# Fitting an antibody to a dehydratase surface

How can an antibody cover exposed nonpolar side chains while accommodating the charged and backbone groups between them? That is the problem posed by this site on 3-hydroxyacyl-ACP dehydratase from Actinomycetes. All structures and effects on binding here are computational judgments from modelled interfaces, not measurements.

Target: MTGASPLAGAVEVLPGDGEFATAARFTVDAAETVLPGHYPGFPIFPGVCLVECTHQGALATAPDGAKGTALAAVESTRFTGPVFPGDRVDIAMAWQRTPDGDWQCRARLSTARGPAASVRLRYARRPAGEAAA

Starting antibody Fv: VH: DVQLQESGPSLVKPSQTLSLTCSVTGDSVTSGIWSWIRKFPGNRLEYMGYVLRSGLTIYNPSLKSRISITRDTSKNQYYLDLNSVTTEDTATYYCANIFRDYWGQGTLVTVSA VL: DIVLTQSPATLSVTPGNSVSLSCRASQSVMMALHWYQQKSHESPRLLIKYASTRASGIPSRFRGRGRGTRFRLSINSVETEDFGMYFCQQTHDLVFTFGGGTKLEIK

Computed backbone of the complex, before any changes:
Amino acid sequence: MTGASPLAGAVEVLPGDGEFATAARFTVDAAETVLPGHYPGFPIFPGVCLVECTHQGALATAPDGAKGTALAAVESTRFTGPVFPGDRVDIAMAWQRTPDGDWQCRARLSTARGPAASVRLRYARRPAGEAAA
Amino acid sequence: DVQLQESGPSLVKPSQTLSLTCSVTGDSVTSGIWSWIRKFPGNRLEYMGYVLRSGLTIYNPSLKSRISITRDTSKNQYYLDLNSVTTEDTATYYCANIFRDYWGQGTLVTVSA
Amino acid sequence: DIVLTQSPATLSVTPGNSVSLSCRASQSVMMALHWYQQKSHESPRLLIKYASTRASGIPSRFRGRGRGTRFRLSINSVETEDFGMYFCQQTHDLVFTFGGGTKLEIK
């Protein structure tokens, strides 16, 4: 069984509000391998998985200037509400170029119950000429 | 039917790099959250870090500049590199997927001159 | 980092008696607090996930409760196989951490 990943579901791109105000959505699969029968009574989708979903949403919606960058840091997280199996999680992202030429993605995650998380990601280009390991 | 097995040296000299391999069978290393955890003499556990499905890595800040966790999907393995070891890095090292409660058997690594 | 403080460090008990182990978090972890058992020469074994849900195959004598910053693991009618180390562990923050452990030993 290869469905062990908390992030088995795909991130859906939604219409944004311009190049630097982007949006995505994911649905927590009710059969998610972290959550189903091997973990009965496991009602909360982990906060680290929300960060990964945010990263996937960021990559899928990145402005042209941020394409080709890699995640350099998770600058902050705040988990303020639970996410349960079957929830739809909306990710609203605001993009900003940093003074040093990196990109910052500020994301607000919400469900039908209201705000669930805030995540701030930093994206930077890899040094030129570095080979894959 | 999922198995994790640590491999690597049992003795490493101070200042060298400790390198361990976790071989995963019965599940894909790209499918889940894969961790390195160690147990010190005196029975203290430390969560060293992990790699997510996306390749994102999260490290314990106490190990920040010394630790690297990487994957090789063609071999279905993931790795721990811990640089500049001292005798305080003597521990039993486990690879694990804590969300599925998969653990390797652990491998004792002694750091000694 | 979220620090998990376990008490007591050592707990001596006669088999058949009941015990309670404490774990206190330096900040709220909501319910993302898990309990592990580790016997000598074995890998850690998940007992309780998300504060109160027993992992598969764990006997009902193990019970967890708490939320936020204060958590307890209870073992009713301790059996000889229960002696060993017990750790709490949190996954609320991205940097996962363990408590310092409680050693459960025969009195």
């Amino acid at each position: 069984m290869t469905g062990a990943s908390p992030l088995a579901g795909a991130v859906e791109v939604l219409p944004g509000d311009g190049e630097f105000a982007t949006a995505a959505r994911f649905t927590v699969d009710a059969a998610e391998t972290v959550l189903p029968g091997h973990y009965p009574g496991f009602p909360i989708f982990p906060g680290v998985c929300l960060v990964e979903c945010t990263h996937q949403g960021a990559l899928a919606t990145a402005p042209d200037g941020a394409k080709g960058t890699a995640l350099a840091a998770v600058e902050s997280t705040r988990f303020t509400g639970p996410v349960f199996p079957g929830d739809r999680v909306d990710i609203a992202m605001a993009w900003q170029r940093t003074p040093d030429g990196d990109w910052q993605c500020r994301a607000r995650l919400s469900t039908a119950r209201g705000p669930a998380a805030s995540v701030r990601l930093r994206y930077a280009r890899r040094p030129a000429g570095e080979a894959a390991a | 039917d999922v198995q994790l097995q640590e491999s690597g040296p049992s003795l490493v000299k101070p200042s060298q790099t400790l390198s361990l391999t976790c071989s995963v069978t019965g599940d894909s290393v790209t499918s889940g959250i894969w961790s390195w955890i160690r147990k010190f003499p005196g029975n203290r556990l430390e969560y060293m870090g992990y790699v997510l499905r996306s390749g994102l890595t999260i490290y314990n800040p106490s190990l920040k500049s010394r630790i690297s966790i990487t994957r090789d999907t063609s071999k279905n393995q993931y790795y721990l590199d811990l640089n500049s070891v001292t005798t305080e890095d003597t521990a039993t090292y486990y690879c694990a997927n804590i969300f599925r409660d998969y653990w390797g058997q652990g491998t004792l690594v002694t750091v000694s001159a | 980092d979220i620090v998990l403080t376990q008490s007591p460090a050592t707990l001596s008990v006669t088999p058949g008696n009941s015990v309670s182990l404490s774990c206190r978090a330096s900040q709220s972890v909501m319910m993302a607090l898990h309990w592990y058992q580790q016997k000598s020469h074995e890998s850690p074994r998940l007992l309780i996930k998300y504060a109160s849900t027993r992992a598969s195959g764990i006997p009902s004598r193990f019970r967890g409760r708490g939320r936020g910053t204060r958590f307890r693991l209870s073992i009713n009618s301790v059996e000889t196989e229960d002696f060993g180390m017990y750790f709490c562990q949190q996954t609320h923050d991205l940097v996962f951490t363990f408590g310092g452990g409680t050693k459960l030993e025969i009195k």

Numbering runs sequentially along each chain. The starting design is the first lead, and each variant is built from and compared with the current lead.

## Variant 1

What follows from four heavy-chain mutations: R to Y at position 53, F to Y at 99, R to K at 100 and D to G at 101?

Result: Predicted binding is essentially unchanged, and the lead stays. Heavy-chain Y53 loses arginine's backbone hydrogen bond to target E52, and Y99 only grazes target V48, where phenylalanine packed. The contacts do not explain why these losses cost nothing overall.

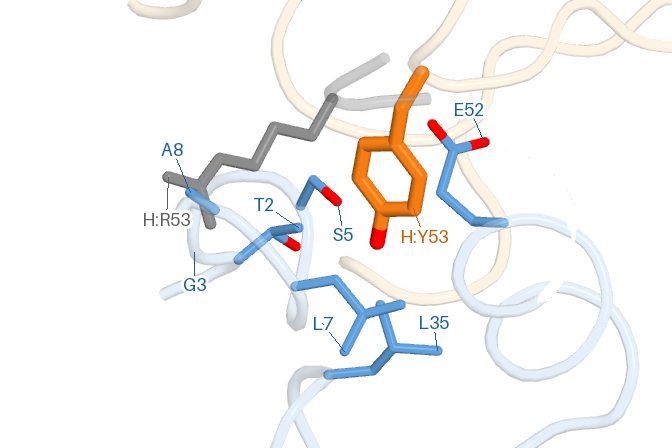
Heavy-chain R to Y at position 53 near target T2, S5 and E52, with the old side chain gray, the new orange and the target blue. In every panel, a dashed line is a polar contact in that particular model; the text counts only contacts that most of the models share.

## Variant 2

How does heavy-chain R to P at position 53 fare alongside light-chain A to L at 32?

Result: The pair is predicted to improve binding and becomes the current lead. The proline trades target E52 for packing against target P6. The leucine reaches target I44 and P46, which alanine did not, so added nonpolar contact may contribute.

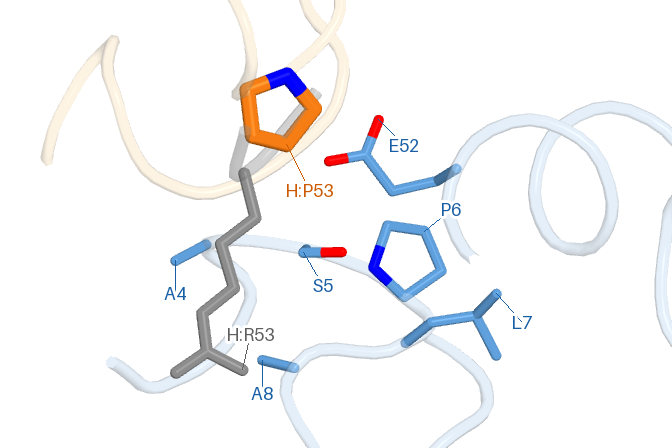
Heavy-chain R to P at position 53 near target P6 and E52.

## Variant 3

What about heavy-chain D to H at position 27, S to G at 31 and G to E at 55, with light-chain L to F at 94?

Result: This variant is far inferior by the score, with no reliable binding arrangement. Light-chain L94 sat among target V48, V51, V74, T77 and F79, a hollow that may fit leucine specifically.

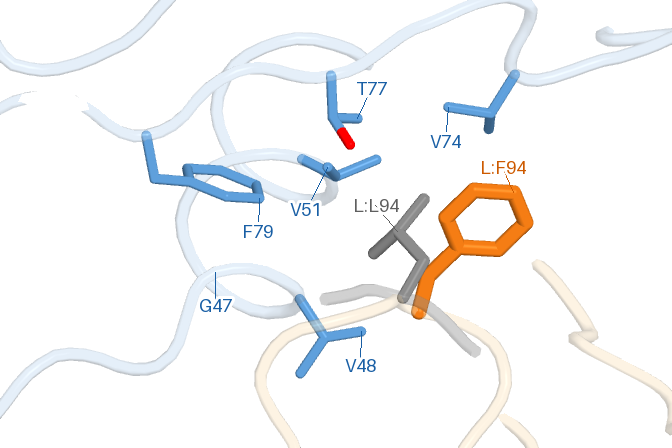
Light-chain L to F at position 94 among target V48, V51, V74 and F79.

## Variant 4

Does it help to combine heavy-chain T to I at position 30 and F to Y at 99 with light-chain M to L at 30 and D to G at 93?

Result: Predicted binding is severely impaired, and the antibody's placement is uncertain. Heavy-chain F99 covered target P46 and V48, and light-chain M30 covered target G81 and P82. Tyrosine at 99 was tolerated in variant 1, so it is not clearly to blame.

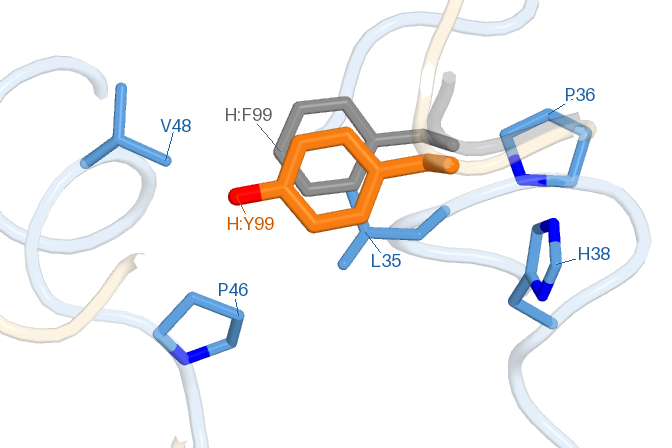
Heavy-chain F to Y at position 99 near target P46 and V48.

## Variant 5

Suppose heavy-chain P to R at position 53 and light-chain L to A at 32 restore the original residues, joined by heavy-chain G to N at 32 and light-chain H to N at 92?

Result: The score is about level, so the lead stays. Heavy-chain R53 forms salt bridges with target E32 and E52, while the light chain loses packing on target I44, P46, G81 and P82. Charge pairing may offset the lost nonpolar contact.

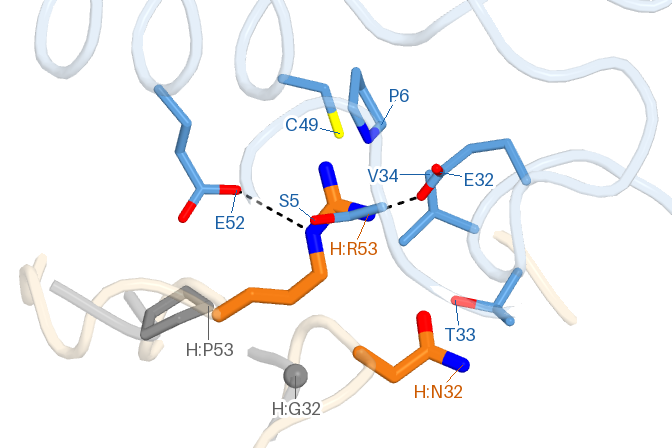
Heavy-chain P to R at position 53 and G to N at 32 near target E32, V34 and E52.

## Variant 6

What happens with heavy-chain L to I at position 56 and light-chain F to P at 96?

Result: The pair is predicted to impair binding greatly, leaving no trustworthy pose. Heavy-chain L56 lay against target L71 and V74, and light-chain F96 against target V48. Both replacements remain nonpolar, suggesting that shape matters too.

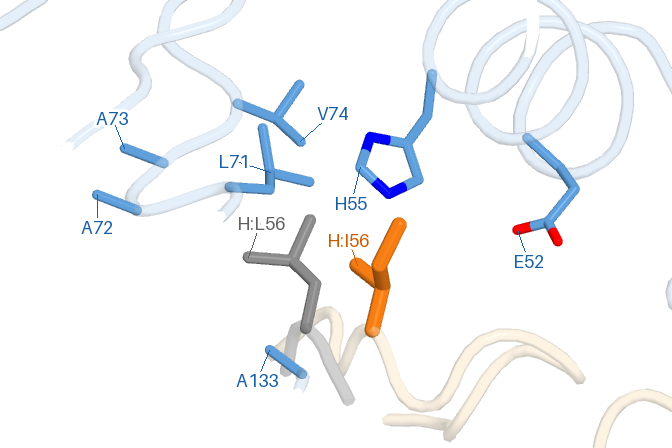
Heavy-chain L to I at position 56 near target L71 and V74.

## Variant 7

How do heavy-chain L to Y at position 52 and light-chain R to T at 54 affect the fit?

Result: The variant is much inferior by the score and cannot be placed reliably. Heavy-chain L52 packed against target V48, whereas light-chain R54 merely brushed target Y39. That makes the leucine the likelier loss, though neither mutation is isolated.

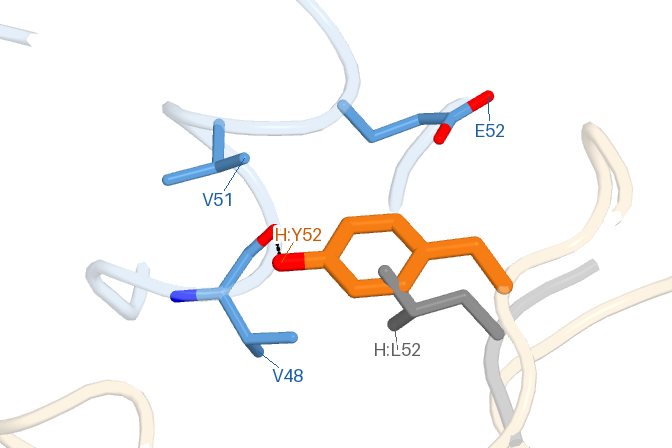
Heavy-chain L to Y at position 52 near target V48 and E52.

## Variant 8

What comes of heavy-chain L to D at position 52 and L to A at 56, plus light-chain L to G at 32 and S to Y at 56?

Result: Predicted binding suffers heavily, and the pose is unresolved. Three leucines that covered target V48, L71, V74, I44 and P46 disappear together, probably removing much of the nonpolar fit.

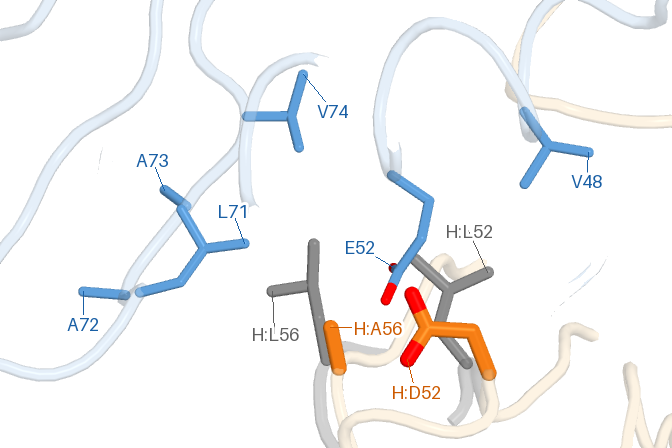
Heavy-chain L to A at position 56 and L to D at 52, laid onto the earlier pose near target V48, E52 and L71.

## Variant 9

Consider heavy-chain S to N at position 54 and L to M at 56, with light-chain L to I at 32 and F to I at 96: what is the effect?

Result: These mutations are far inferior by the score, with no dependable placement. The three nonpolar swaps reshape side chains that touched target L71, V74, I44, P46 and V48. Similar chemistry may not preserve packing.

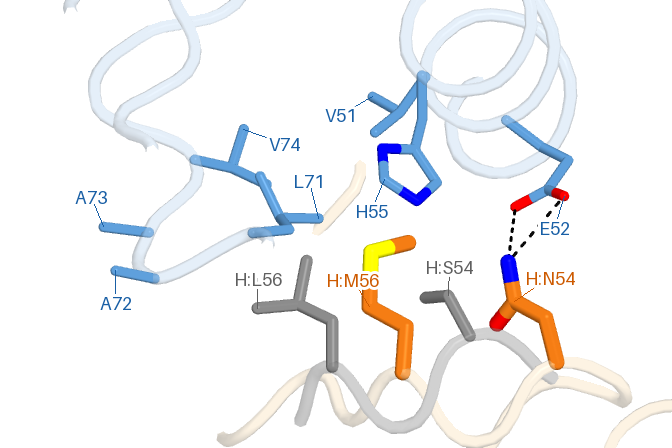
Heavy-chain L to M at position 56 and S to N at 54 near target E52, H55 and L71.

## Variant 10

What if heavy-chain T to L at position 30, S to T at 54 and R to Y at 100 accompany light-chain L to I at 32?

Result: The set is predicted to impair binding sharply. Heavy-chain T54 and Y100 gain hydrogen bonds to target E52 and V34, respectively. However, light-chain position 32 loses target P46, light-chain M30 loses target P82, and heavy-chain I33 loses target V48. The lost packing may outweigh the gains.

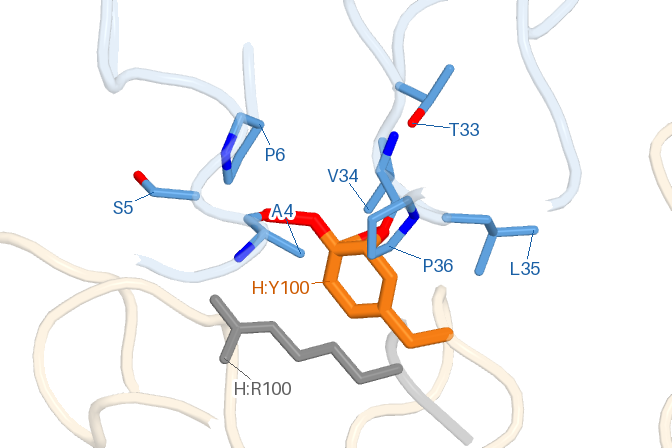
Heavy-chain R to Y at position 100 near target V34, L35 and P36.

## Variant 11

How about heavy-chain L to G at position 52, with light-chain L to V at 32, S to G at 56 and L to P at 94?

Result: By the score this is far inferior, and no convincing complex emerges. Two of the replaced leucines touched target V48, and the third touched I44 and P46. Smaller residues could leave gaps.

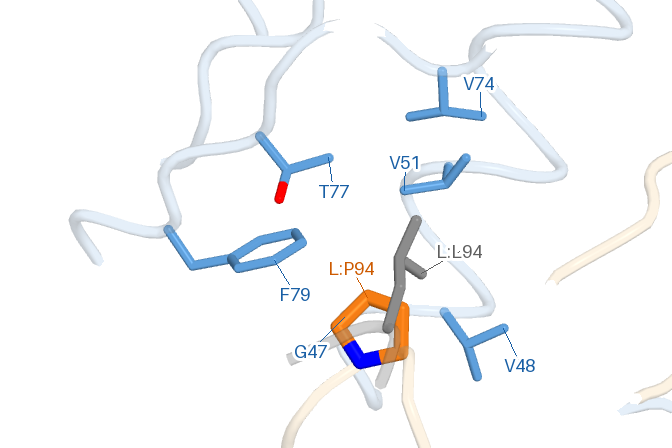
Light-chain L to P at position 94 among target V48, V51 and F79.

## Variant 12

What follows from heavy-chain L to F at position 56, with light-chain M to G at 31, T to I at 53 and V to N at 95?

Result: The variant is superior by the score and becomes the current lead. Heavy-chain F56 spans target L71 through V74, adding A72 and A73, as a flat ring can along a strand. Light-chain I53 gains target G41 and P43, while G31 largely releases target I44. Either gain could contribute.

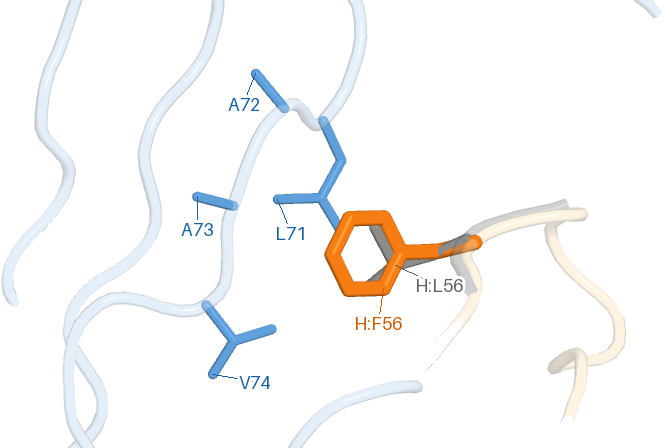
Heavy-chain L to F at position 56 beside target L71, A72, A73 and V74.

## Variant 13

Do heavy-chain F to I at position 99 and light-chain Y to R at 50, I to F at 53 and L to V at 94 suit this surface?

Result: Predicted binding is strongly impaired. Heavy-chain I99 loses target P46 and V48. In the light chain, R50 keeps its packing, but F53 loses target G41 and P43, and the shorter V94 misses target V51. Coverage thins in several places, a plausible cause.

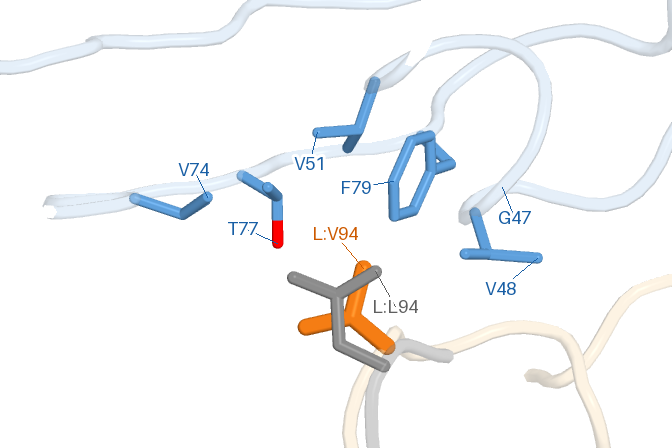
Light-chain L to V at position 94 near target V48, V51 and F79.

## Variant 14

What do heavy-chain V to I at position 29, I to T at 98 and R to K at 100 do alongside light-chain M to W at 30?

Result: Together they are predicted to improve binding, and all enter the current lead. Light-chain W30 adds target I44, F79 and T80 to methionine's G81 and P82. The heavy-chain replacements make little or no contact and some packing elsewhere is lost, so the broad ring is the likeliest contributor.

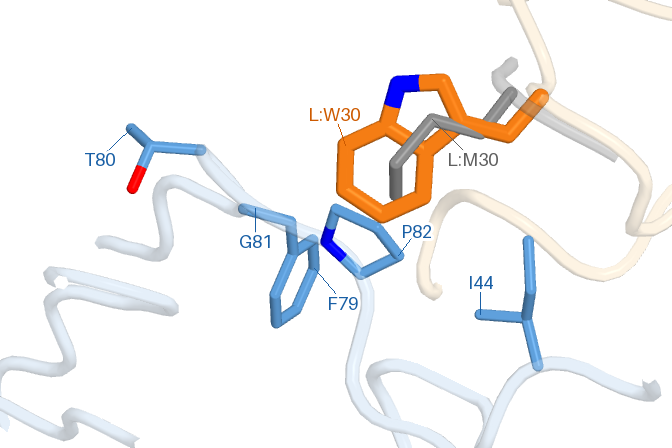
Light-chain M to W at position 30 near target I44 and F79 through P82.

## Variant 15

How do heavy-chain Y to H at position 50 and P to I at 53 combine with light-chain I to V at 53 and H to F at 92?

Result: The combination is far inferior by the score. Heavy-chain I53 and light-chain F92 gain backbone hydrogen bonds to target E52 and G47, respectively. Yet heavy-chain H50 only skims target V48, light-chain V53 loses target P43, and light-chain W30 loses target F79. The new bonds apparently do not compensate.

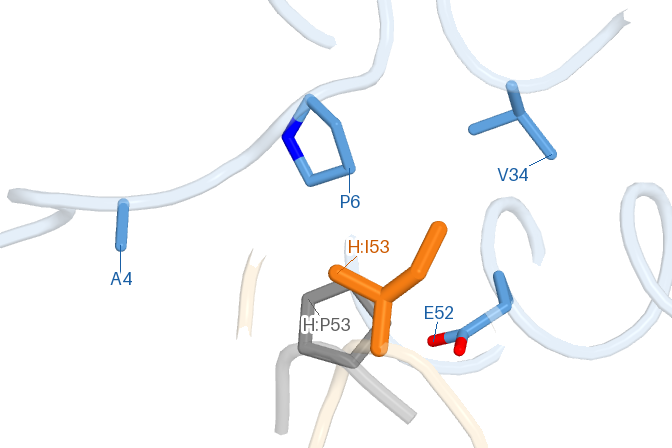
Heavy-chain P to I at position 53 near target P6 and E52.

## Variant 16

What about four light-chain mutations: W to M at position 30, G to M at 31, L to F at 32 and N to P at 95?

Result: They are predicted to impair binding considerably, and the antibody adopts a different pose. Light-chain M30 keeps only target T80. Light-chain F32 meets target F79 through G81, leaving leucine's partners I44 and P46, which may be the costly trade.

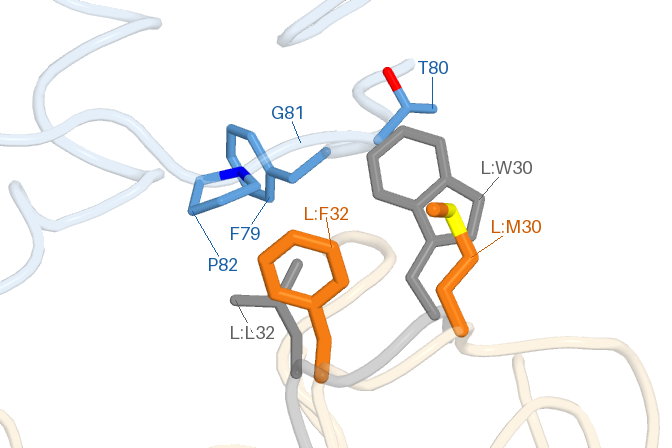
Light-chain W to M at position 30 and L to F at 32 near target F79 through P82, with the old binder laid onto the new pose.

## Variant 17

What happens with heavy-chain I to V at position 58 and K to L at 100, plus light-chain G to P at 31 and K to Q at 49?

Result: This variant is inferior by the score. Neutral light-chain Q49 loses lysine's salt bridge to target E32, and light-chain L32 loses target P46. New packing by heavy-chain L100 on target A4 and light-chain P31 on target I44 seems insufficient.

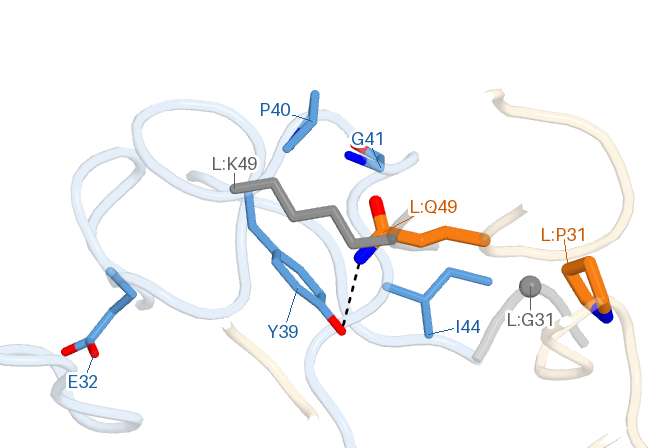
Light-chain K to Q at position 49 and G to P at 31 near target E32 and I44.

## What this target wants

The best design is variant 14, which also carries the mutations of variants 2 and 12. It has a confidently modelled interface and is far superior to the start by the score.

Final design: VH: DVQLQESGPSLVKPSQTLSLTCSVTGDSITSGIWSWIRKFPGNRLEYMGYVLPSGFTIYNPSLKSRISITRDTSKNQYYLDLNSVTTEDTATYYCANTFKDYWGQGTLVTVSA VL: DIVLTQSPATLSVTPGNSVSLSCRASQSVWGLLHWYQQKSHESPRLLIKYASIRASGIPSRFRGRGRGTRFRLSINSVETEDFGMYFCQQTHDLNFTFGGGTKLEIK

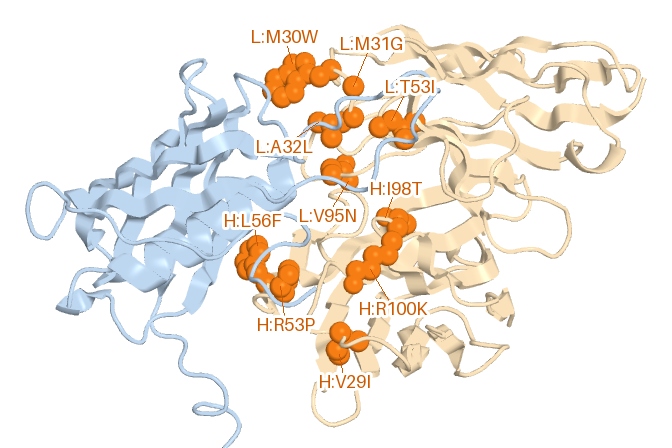
The final complex, with the target pale blue, the binder pale orange and side chains that differ from the start as orange spheres.

The predictions favor nonpolar cover for target V48, supplied by heavy-chain I33 and Y50 and light-chain L94 and F96. They favor broad rings at heavy-chain 56, against target L71 through V74, and at light-chain 30, against target I44 and F79 through P82. Light-chain L32 and heavy-chain F99 cover target P46, while light-chain Y50 and I53 cover target P43. For the acidic residues, heavy-chain S54 offers hydrogen bonds to target E52, and light-chain K49 offers a positive charge to target E32.

Since mutations always came in groups, individual preferences remain inferences. Still, the predictions argue against replacing heavy-chain L52 or light-chain L94 and F96, as every variant doing so fares far worse. They also discourage treating nonpolar side chains as interchangeable, or giving up close packing for extra hydrogen bonds.